User: The target is the acyl-coenzyme A thioesterase THEM4, from Bacillota, possibly a single domain of it: MSEHSLTRQAMEAALRALEQQVQEEQAGTINSWLCPHFESCDPEGRIYTCSFALRKEYANPGGTLHGGLVGVIFDTAMGHLSALYAGGMTPTVTMNISYLRPVPVDGPVLVRSRLDKPGQTINYISAEAFTASAPEKILATASGAYLALRNK
The parent sequence is a 92-residue minibinder: DDEEEEKEEKEIEELFKTLIQVFKQAKDFLKKMKKNGDGDEDEEMIIILMFAFKQVKKQLKRKLKDKDEDILKELEELAKMFEELLEEYEKN

The predicted pose of the binder on its target:
């Protein structure tokens, strides 16, 4: 097994463990209802892709995912990636979201996050949301800054 | 339920295999860093491995809470070895 394959497996295991922690420790909360499901990762590119199972109960009056819940799925995905590279919890400092297309609630939505610049103090992460059936049609994007005081 | 127990036992086995693999990879990376000096990419990989070990150990410890004491002891021994490995690296 190659060195890259083992590192990817370790990254995957960590991200799956965070997913399991959400389900077990936060059962009965919105976090457990909007829990990420691991899809893929790339430690060299610092990329993490997960999916969120959505339901019609998560819709706004127009029938698509509530804009605040778009924020929840982005914050969870980017936060988990940030925590991985910081070696621990990294609180959200800022997050900006651009809503490009309606996010359907009748199937899973994928979020692909990338750590753009690791830092001693701040992790800068960008992300995009899409569906598996039309991955080129980006539904929303986000950028965020996460406090990463791991060395302290 | 027997089906649920079988699934959980397989998950425990896979998590343990993962911990051992993470430990071995961390040991290999630290040996390389000692021999060849520090690289930024090597530090990132060690951070990933450290976090992975911590998270998988936490998950496994929860699943072993009410189960076989011998396996729980093996987990704690592996965790102690990993801590000792990291302490040696931090001193250098």
């Amino acid at each position: 097994m190659s060195e890259h394959s083992l590192t990817r497996q370790a990254m995957e295991a960590a991200l799956r463990a965070l997913e399991q922690q959400v389900q077990e420790e936060q059962a009965g909360t919105i976090n457990s209802w909007l829990c990420p499901h691991f899809e893929s990762c790339d430690p060299e590119g610092r990329i993490y892709t997960c999916s969120f199972a959505l339901r019609k109960e998560y819709a706004n009056p127009g029938g698509t995912l509530h804009g605040g819940l778009v924020g929840v799925i982005f914050d969870t995905a980017m936060g988990h990636l940030s925590a991985l590279y910081a070696g621990g919890m990294t609180p959200t400092v800022t997050m900006n979201i651009s809503y490009l297309r309606p996010v359907p609630v009748d199937g899973p939505v994928l979020v692909r996050s990338r750590l753009d610049k690791p830092g001693q103090t701040i992790n800068y992460i960008s992300a995009e949301a899409f569906t598996a059936s039309a991955p080129e049609k980006i539904l929303a994007t986000a950028s965020g800054a996460y406090l990463a005081l791991r060395n302290k | 339920d027997d089906e649920e127990e079988e699934k959980e036992e397989k998950e425990i086995e896979e998590l343990f295999k993962t911990l051992i693999q993470v430990f071995k990879q961390a040991k290999d990376f630290l040996k390389k860093m000692k021999k060849n000096g520090d690289g930024d990419e090597d530090e990132e990989m060690i951070i990933i491995l450290m976090f992975a070990f911590k998270q998988v150990k936490k998950q496994l410890k929860r699943k072993l809470k009410d189960k076989d004491e011998d396996i729980l002891k093996e987990l704690e021994e592996l965790a102690k070895m990993f801590e000792e490995l990291l302490e040696e690296y931090e001193k250098n």
Where on the target does this binder sit, and what holds it there?

Reply: It lies along a target helix running from about Glu3 to Glu25, and it also reaches the segment Ala83 to Gly88. The complexes here are computer-predicted structures, and every effect is a score computed at their interface, not a laboratory measurement. Two binder helices make the contacts. In helix 1, Gln25 hydrogen-bonds to target Glu3 and Thr7 and rests on Leu6, Phe29 lies against Glu3, and Lys32 forms a salt bridge with Glu3. In helix 2, Phe51 sits among Ala14, Leu18, Ala83, Leu84, Gly87 and Gly88. Around it, Ile47 and Ile48 meet Tyr85, Met45 meets Thr7 and Pro43, and Ala52 and Val56 meet Ala10 and Ala13. At the edges, Glu44 pairs with Arg46 and Arg62 with Glu24 and Glu25.

User: Gain, loss or no change from Gln21Ile?

Reply: A predicted loss. Residue 21 is in binder helix 1, where Gln lightly touches target Leu6 and Gln9. Ile settles against Gln9, but Gln25 loses its hydrogen bond to the backbone of Thr7, and Ile47 no longer rests on Tyr85. The greasy side chain probably gains too little beside polar Gln9 to repay that. The parent sequence is unchanged.

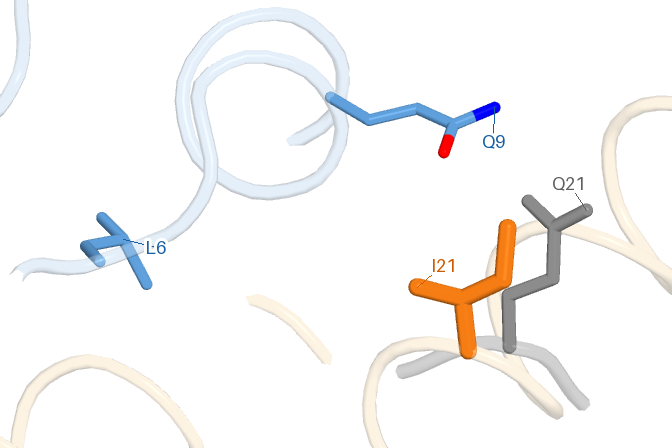
Gln21Ile in close-up, with the old side chain in gray, the new one in orange, and target residues Leu6 and Gln9 in blue. These views use one predicted model apiece and draw its polar contacts as dashes; the text counts only contacts that most of the models share.

User: What is the expected affinity change for the Asp68Phe variant?

Reply: A large decrease, by prediction. Asp68 sits in a loop of the binder and has no steady contact with the target. With Phe there, the model no longer places the binder with confidence. As Asp68 was not touching the target, the contacts do not explain the size of the drop. The parent sequence stays.

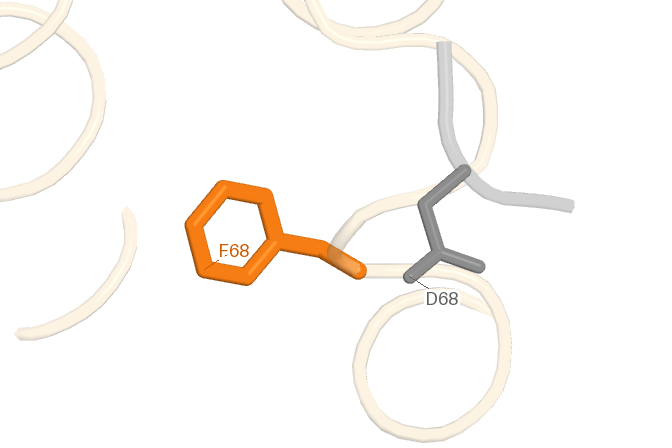
Asp68Phe, with the variant laid onto the earlier design's pose and no target residue close enough to be drawn.

User: Describe how the Phe29Asn variant binds the target compared with the parent sequence.

Reply: It is predicted to bind far more weakly. Phe29, in helix 1, lies against target Glu3, while Asn29 has no steady contact. The whole pose shifts: Gln25 loses its hydrogen bonds to Glu3 and Thr7, and binder Asp42 ends up near Glu3, a like charge. New contacts from Leu15 to Ala13 and from Ile48 to Ala10 do not make up for this. A likely reason is that a small polar side chain cannot replace the nonpolar surface of Phe. This design is not carried forward.

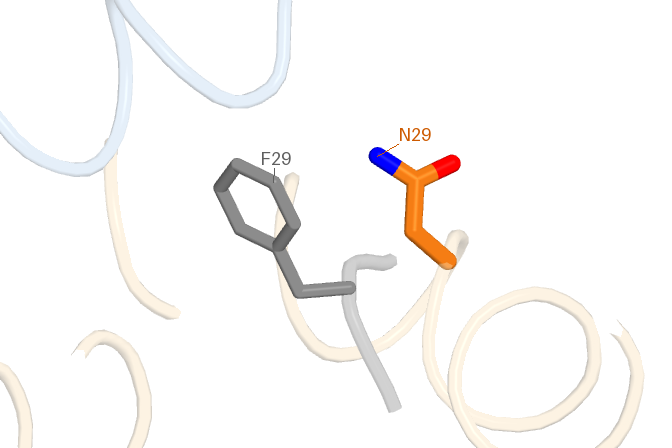
Phe29Asn, with the old binder laid onto the new pose and no target residue close enough to be drawn.

User: Is Phe51Val likely to be harmful to binding?

Reply: Yes, very harmful by prediction. Phe51 is in the middle of helix 2, surrounded by target Ala14, Leu18, Ala83, Leu84, Gly87 and Gly88. With Val, the model finds no binding arrangement it trusts. Val is much smaller and not aromatic, so it probably leaves this nonpolar site underfilled. Phe51 remains in the parent sequence.

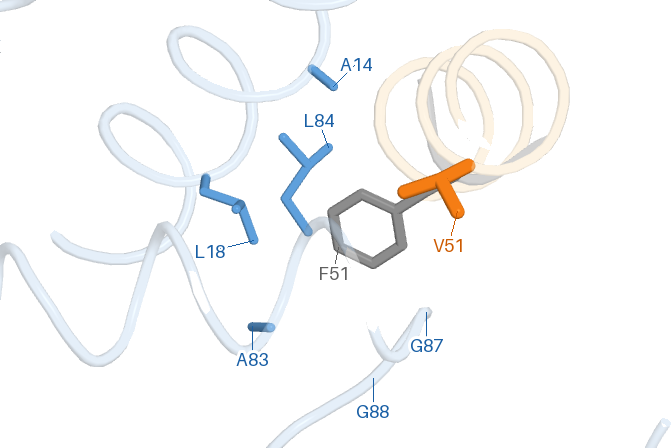
Phe51Val in close-up, with target residues Ala14, Leu18, Ala83, Leu84, Gly87 and Gly88.

User: Does the binder bind the target better with Phe29Lys?

Reply: No, the prediction is worse. Lys29 still lies against Glu3 and even adds a salt bridge to it, yet the pose shifts and Gln25 loses its hydrogen bonds to Glu3 and Thr7. Binder Glu8 also comes close to target Glu24, which has the same charge. Glu11 gains a hydrogen bond to Gln20, and Leu15 reaches Ala13. The new salt bridge seems not to offset the disturbance around it, perhaps because this position suits a nonpolar side chain better than a charged one. The parent sequence keeps Phe29.

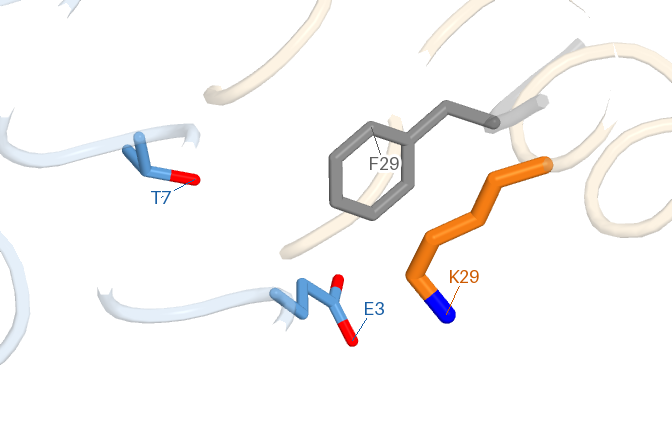
Phe29Lys in close-up, with target residues Glu3 and Thr7.

User: Back at position 21, is there a gain, a loss or no change from Gln21Glu?

Reply: A loss, as modelled. Glu21 makes the same light contact with Leu6 and Gln9 that Gln21 does. The differences lie elsewhere: Gln25 loses its hydrogen bond to the backbone of Glu3, Phe29 comes away from Glu3, and Ile47 comes away from Tyr85, while Glu44 gains contact with Tyr85. The added negative charge finds no positive partner on the target, which may be part of the cost. Gln21 stays.

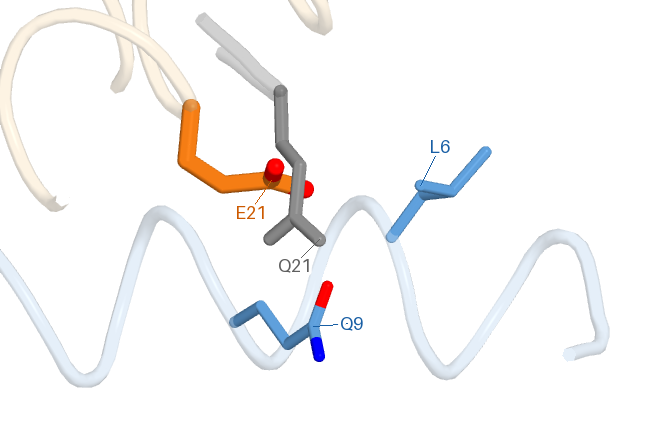
Gln21Glu in close-up, with target residues Leu6 and Gln9.

User: What is the expected affinity change for the Ile48Trp/Phe51Trp/Gln59Thr/Arg62Asp variant?

Reply: A large predicted decrease, with no reliable pose. All four positions are in helix 2 and face the target. In the parent sequence Ile48 meets Met11 and Tyr85, Phe51 fills its nonpolar site, Gln59 rests on Ala17, and Arg62 forms salt bridges with Glu24 and Glu25. Asp62 would put a negative charge beside those two glutamates, and two Trp side chains add considerable bulk. Either could plausibly hurt, but the mutations came together, so the blame cannot be divided. None is kept.

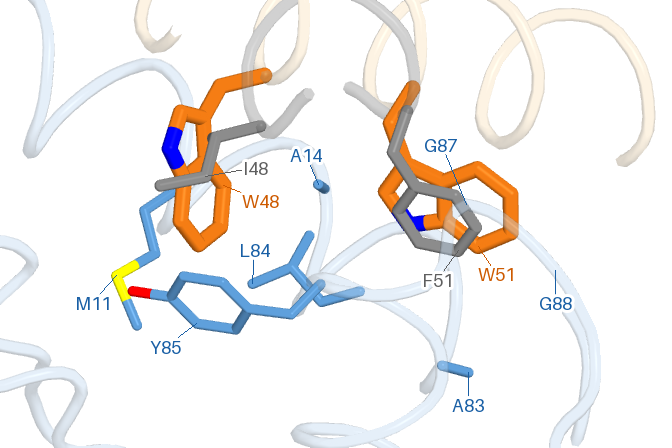
Phe51Trp and Ile48Trp in close-up, with target residues Met11, Ala14, Ala83, Leu84, Tyr85, Gly87 and Gly88.

User: Describe how the Phe51Leu variant binds the target compared with the parent sequence.

Reply: Far more weakly, according to the prediction, and again without a trustworthy pose. Leu is nonpolar like Phe, but it is smaller and lacks the aromatic ring. The region around Ala14, Leu18 and Leu84 therefore seems to need more than a greasy side chain; the size or flatness of Phe probably matters. The parent sequence still carries Phe51.

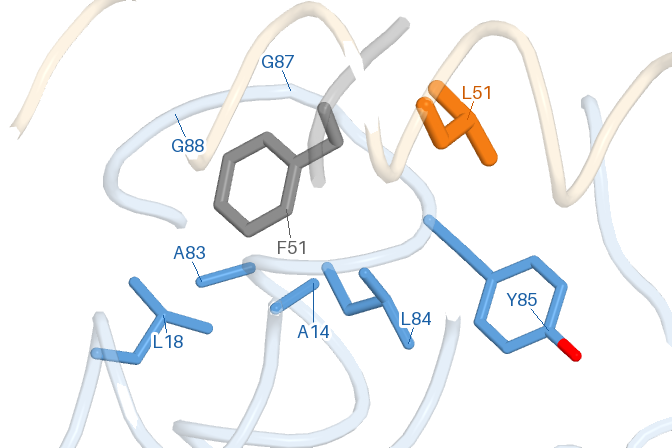
Phe51Leu in close-up, with target residues Ala14, Leu18, Ala83, Leu84, Tyr85, Gly87 and Gly88.

User: Is Gln25Glu likely to be harmful to binding?

Reply: Yes, likely harmful by prediction. Gln25 hydrogen-bonds to the backbone of Glu3 and Thr7 and to the Thr7 side chain, and it rests on Leu6 and Thr7. Glu25 keeps only the contact with Leu6, and Phe29 also comes away from Glu3. A negative charge this near Glu3 is probably unwelcome. Gln25 remains.

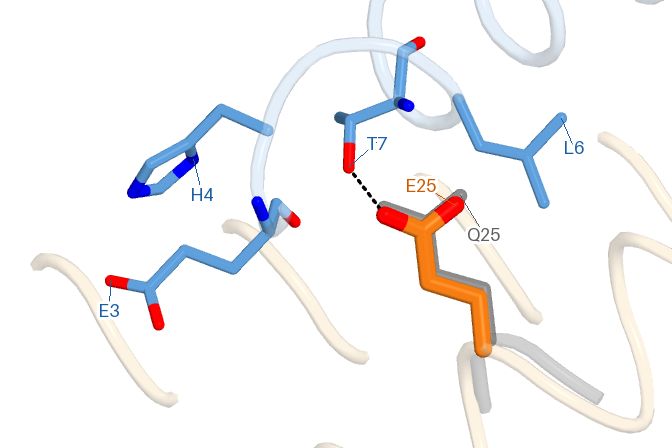
Gln25Glu in close-up, with target residues Glu3, His4, Leu6 and Thr7.

User: Does the binder bind the target better with Phe29Leu?

Reply: Yes, better by prediction, and Leu29 joins the parent sequence. The contacts do not show why. Leu29 has no steady contact with the target, whereas Phe29 lay against Glu3, and Gln25 loses its hydrogen bonds to the Glu3 backbone and the Thr7 side chain. Leu does keep the position nonpolar, unlike Asn or Lys, which may be what counts here.

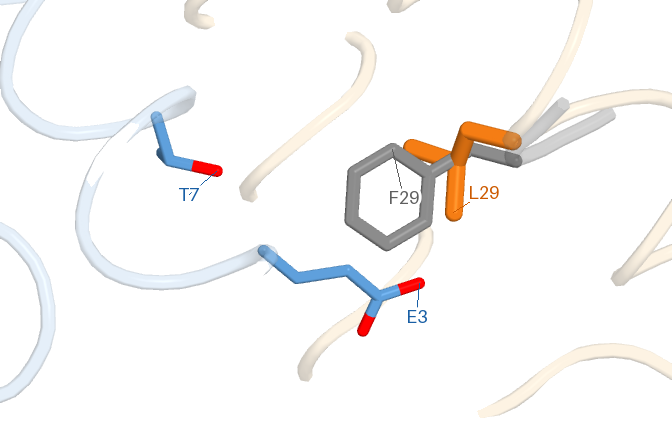
Phe29Leu in close-up, with target residues Glu3 and Thr7.

User: With Leu29 in place, is there a gain, a loss or no change from Met45Lys?

Reply: A predicted gain, so Lys45 is carried forward as well. Residue 45 is near the start of helix 2. Met45 rests on target Thr7, while Lys45 only brushes Glu3 and Thr7. The contact is lighter, but it brings a positive charge close to the negative Glu3, and that attraction is the likely benefit.

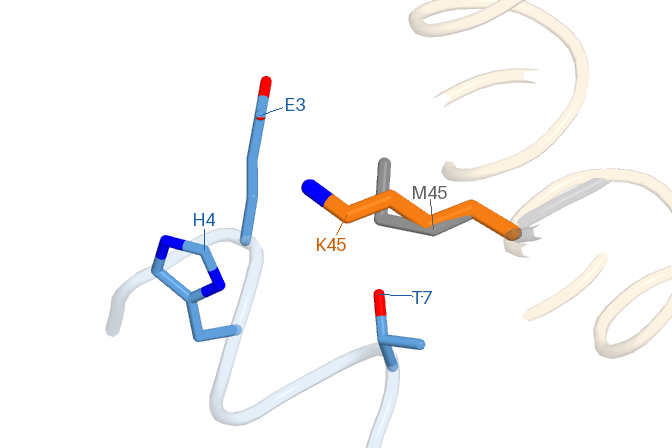
Met45Lys in close-up, with target residues Glu3, His4 and Thr7.

User: What is the expected affinity change for the Gln25Asn variant?

Reply: An increase, as computed, and Asn25 enters the parent sequence. In the current parent, Gln25 hydrogen-bonds to the backbone of Leu6 and rests on its side chain. Asn25 gives up the hydrogen bond but keeps the Leu6 contact, and Ile48 gains contact with Leu84. That hydrogen bond is apparently not essential, though the contacts only partly account for the gain.

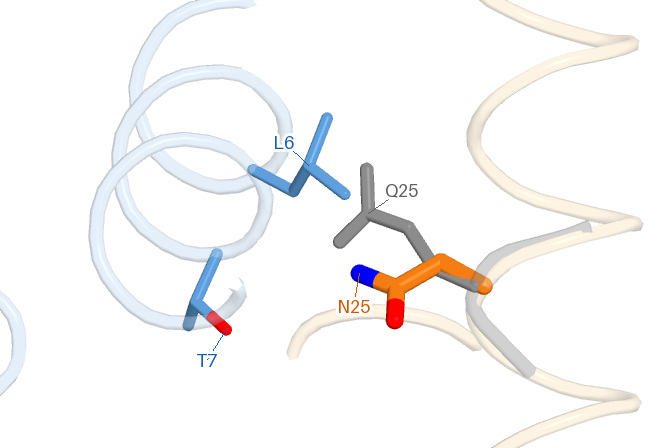
Gln25Asn in close-up, with target residues Leu6 and Thr7.

User: Describe how the Asn25Leu/Gly39Thr/Ile47Gln/Leu49Ala variant binds the target compared with the parent sequence.

Reply: It is predicted to bind more tightly, and all four mutations are carried forward. Leu25 touches both Leu6 and Thr7, where Asn25 touched only Leu6. Gln47 stays against Tyr85, as Ile47 did. Residue 39 is in a loop away from the target, and Ala49 gives up a faint contact with Ala10. Elsewhere Val22 reaches Ala10 and Leu29 reaches Glu3, while Ile48 loses Thr7 and Leu84. A nonpolar Leu25 beside Leu6 is a plausible contributor, but nothing here separates the four.

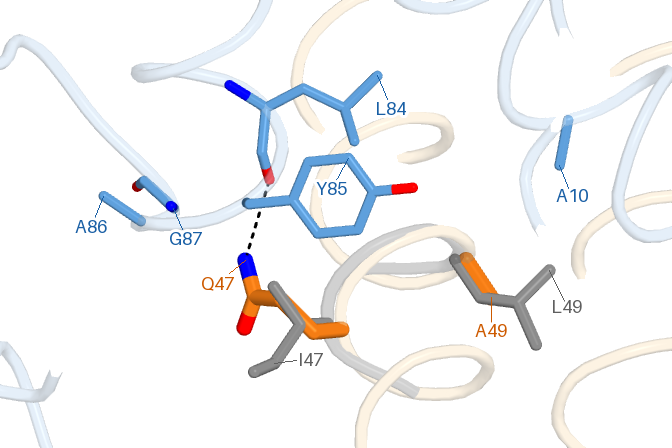
Ile47Gln and Leu49Ala in close-up, with target residues Ala10, Leu84, Tyr85, Ala86 and Gly87.

User: Is Lys17Glu/Val22Ile/Gln55Met/Lys67Arg likely to be harmful to binding?

Reply: No, likely neutral by prediction. Ile22 keeps Val22's contact with Ala10, and Met55 keeps Gln55's contact with Leu18. Residues 17 and 67 have no steady target contact before or after. Lys54 gains a hydrogen bond to the backbone of Gly87 and Lys58 one to Gln21 of the target, with no clear benefit overall. The contacts that matter are largely preserved, which fits the result. The parent sequence does not change.

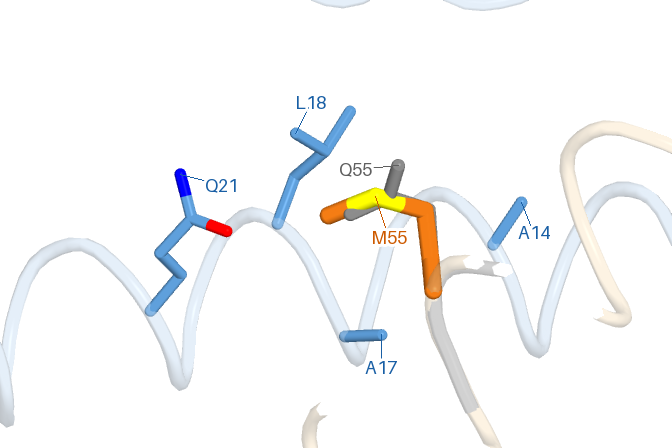
Gln55Met in close-up, with target residues Ala14, Ala17, Leu18 and Gln21.

User: Does the binder bind the target better with Thr18Glu?

Reply: No, about the same in the prediction. Residue 18, in helix 1, only grazes target Ala13, with Thr or with Glu. Binder Gln21 and Lys24 both gain contact with Leu6, without a meaningful change overall. A position this marginal probably has little influence. Thr18 stays.

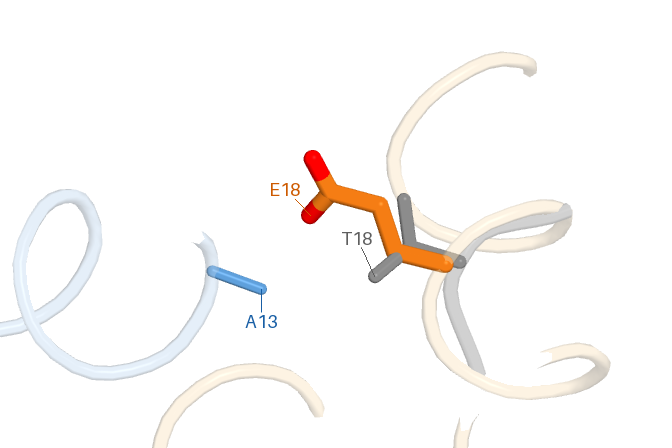
Thr18Glu in close-up, with target residue Ala13.

User: Gain, loss or no change from Asp2Asn?

Reply: No change to speak of, by prediction. Residue 2, at the start of helix 1, has no steady contact with the target as Asp or as Asn. Removing a charge so far from the interface would be expected to matter little. The parent sequence keeps Asp2.

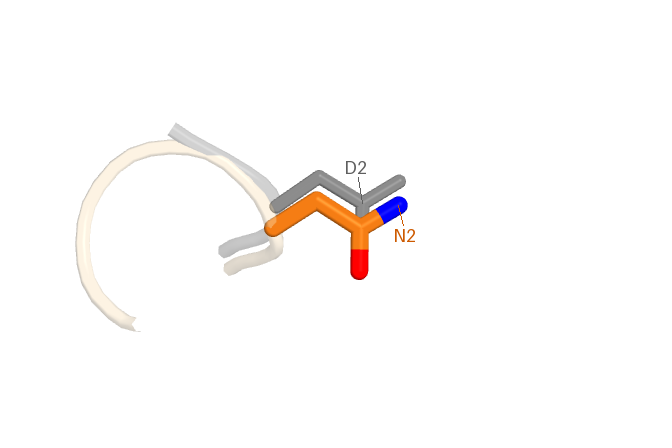
Asp2Asn in close-up, with no target residue close enough to be drawn.

User: What is the expected affinity change for the Lys45His/Phe51Trp/Val56Phe/Arg62Lys variant?

Reply: A large decrease is predicted, and the pose is not reliable. In the parent sequence Lys45 now forms a salt bridge with Glu3, Phe51 fills its nonpolar site, Val56 rests on Ala13, and Arg62 pairs with Glu24 and Glu25. Trp51 and Phe56 both add bulk against a closely packed surface, which may be the problem, but the four cannot be separated. All are left out.

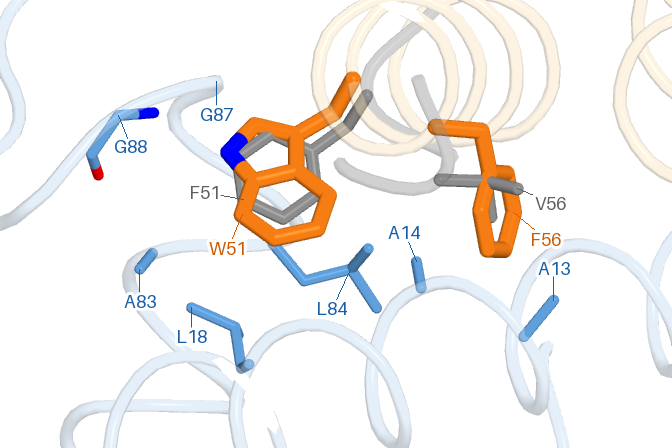
Phe51Trp and Val56Phe in close-up, with target residues Ala13, Ala14, Leu18, Ala83, Leu84, Gly87 and Gly88.

User: Describe how the Lys32Arg/Glu44Asp/Phe51Ile/Ala52Leu variant binds the target compared with the parent sequence.

Reply: Far more weakly, again by prediction and without a confident placement. Lys32Arg and Glu44Asp keep the charges that pair with Glu3 and Arg46. Phe51Ile removes the aromatic ring, and Ala52Leu enlarges a small residue that rests on Ala10. Those two are the likelier causes, though no single mutation can be blamed. The parent sequence stands.

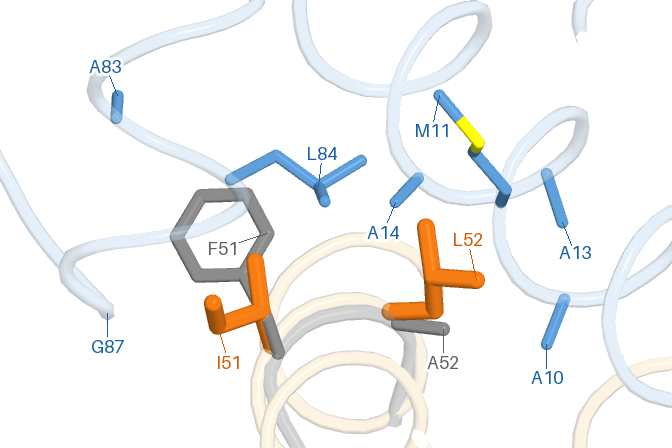
Phe51Ile and Ala52Leu, with the variant laid onto the earlier design's pose and target residues Ala10, Met11, Ala13, Ala14, Ala83, Leu84 and Gly87.

User: Which design is best after all of these?

Reply: The parent sequence as it stood after Asn25Leu/Gly39Thr/Ile47Gln/Leu49Ala. Relative to the start it carries Gln25Leu, Phe29Leu, Gly39Thr, Met45Lys, Ile47Gln and Leu49Ala. It is predicted to bind far better than the starting design, with a confident interface: DDEEEEKEEKEIEELFKTLIQVFKLAKDLLKKMKKNGDTDEDEEKIQIAMFAFKQVKKQLKRKLKDKDEDILKELEELAKMFEELLEEYEKN

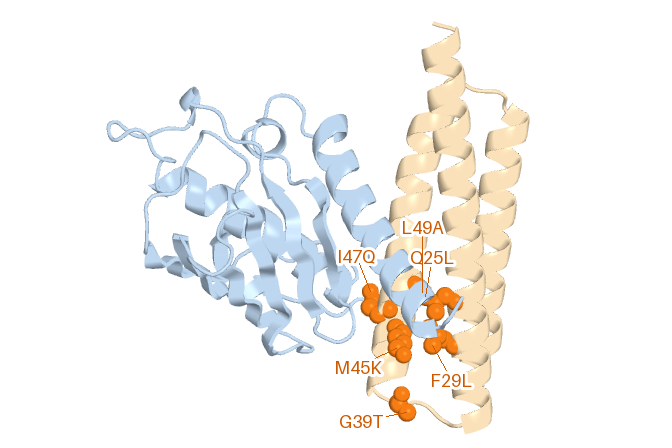
The whole final complex, with the target in pale blue, the binder in pale orange, and the side chains that differ from the start as orange spheres.

User: What does this target want from a binder?

Reply: The predictions favor a nonpolar center with charges matched around it. Position 51 is the clearest case: Phe is strongly preferred, since Val and Leu each fail alone, and Ile and Trp appear only in groups that fail. Next to it, Ile48, Ala52 and Val56 cover Ala10, Met11, Ala13 and Tyr85. Larger side chains there appear only in failing groups, so caution about bulk is reasonable but not proven.

In helix 1, position 29 favors Leu over Phe, and Phe over Asn or Lys. Position 25 does not need its hydrogen bonds: Asn improves on Gln, and Leu arrives within a group that improves further, while Glu is unfavorable. At position 21, keeping Gln is favored over Ile or Glu.

Charge should complement the target. Lys45 and Lys32 suit Glu3, Glu44 suits Arg46, and Arg62 suits Glu24 and Glu25, although only the change to Lys45 was tested by itself. Extra negative charge near Glu3 is best avoided. Positions 2 and 18 tolerate the changes tried, but distance from the target does not guarantee safety: Phe at loop position 68 is predicted to be very costly, for reasons the contacts leave open.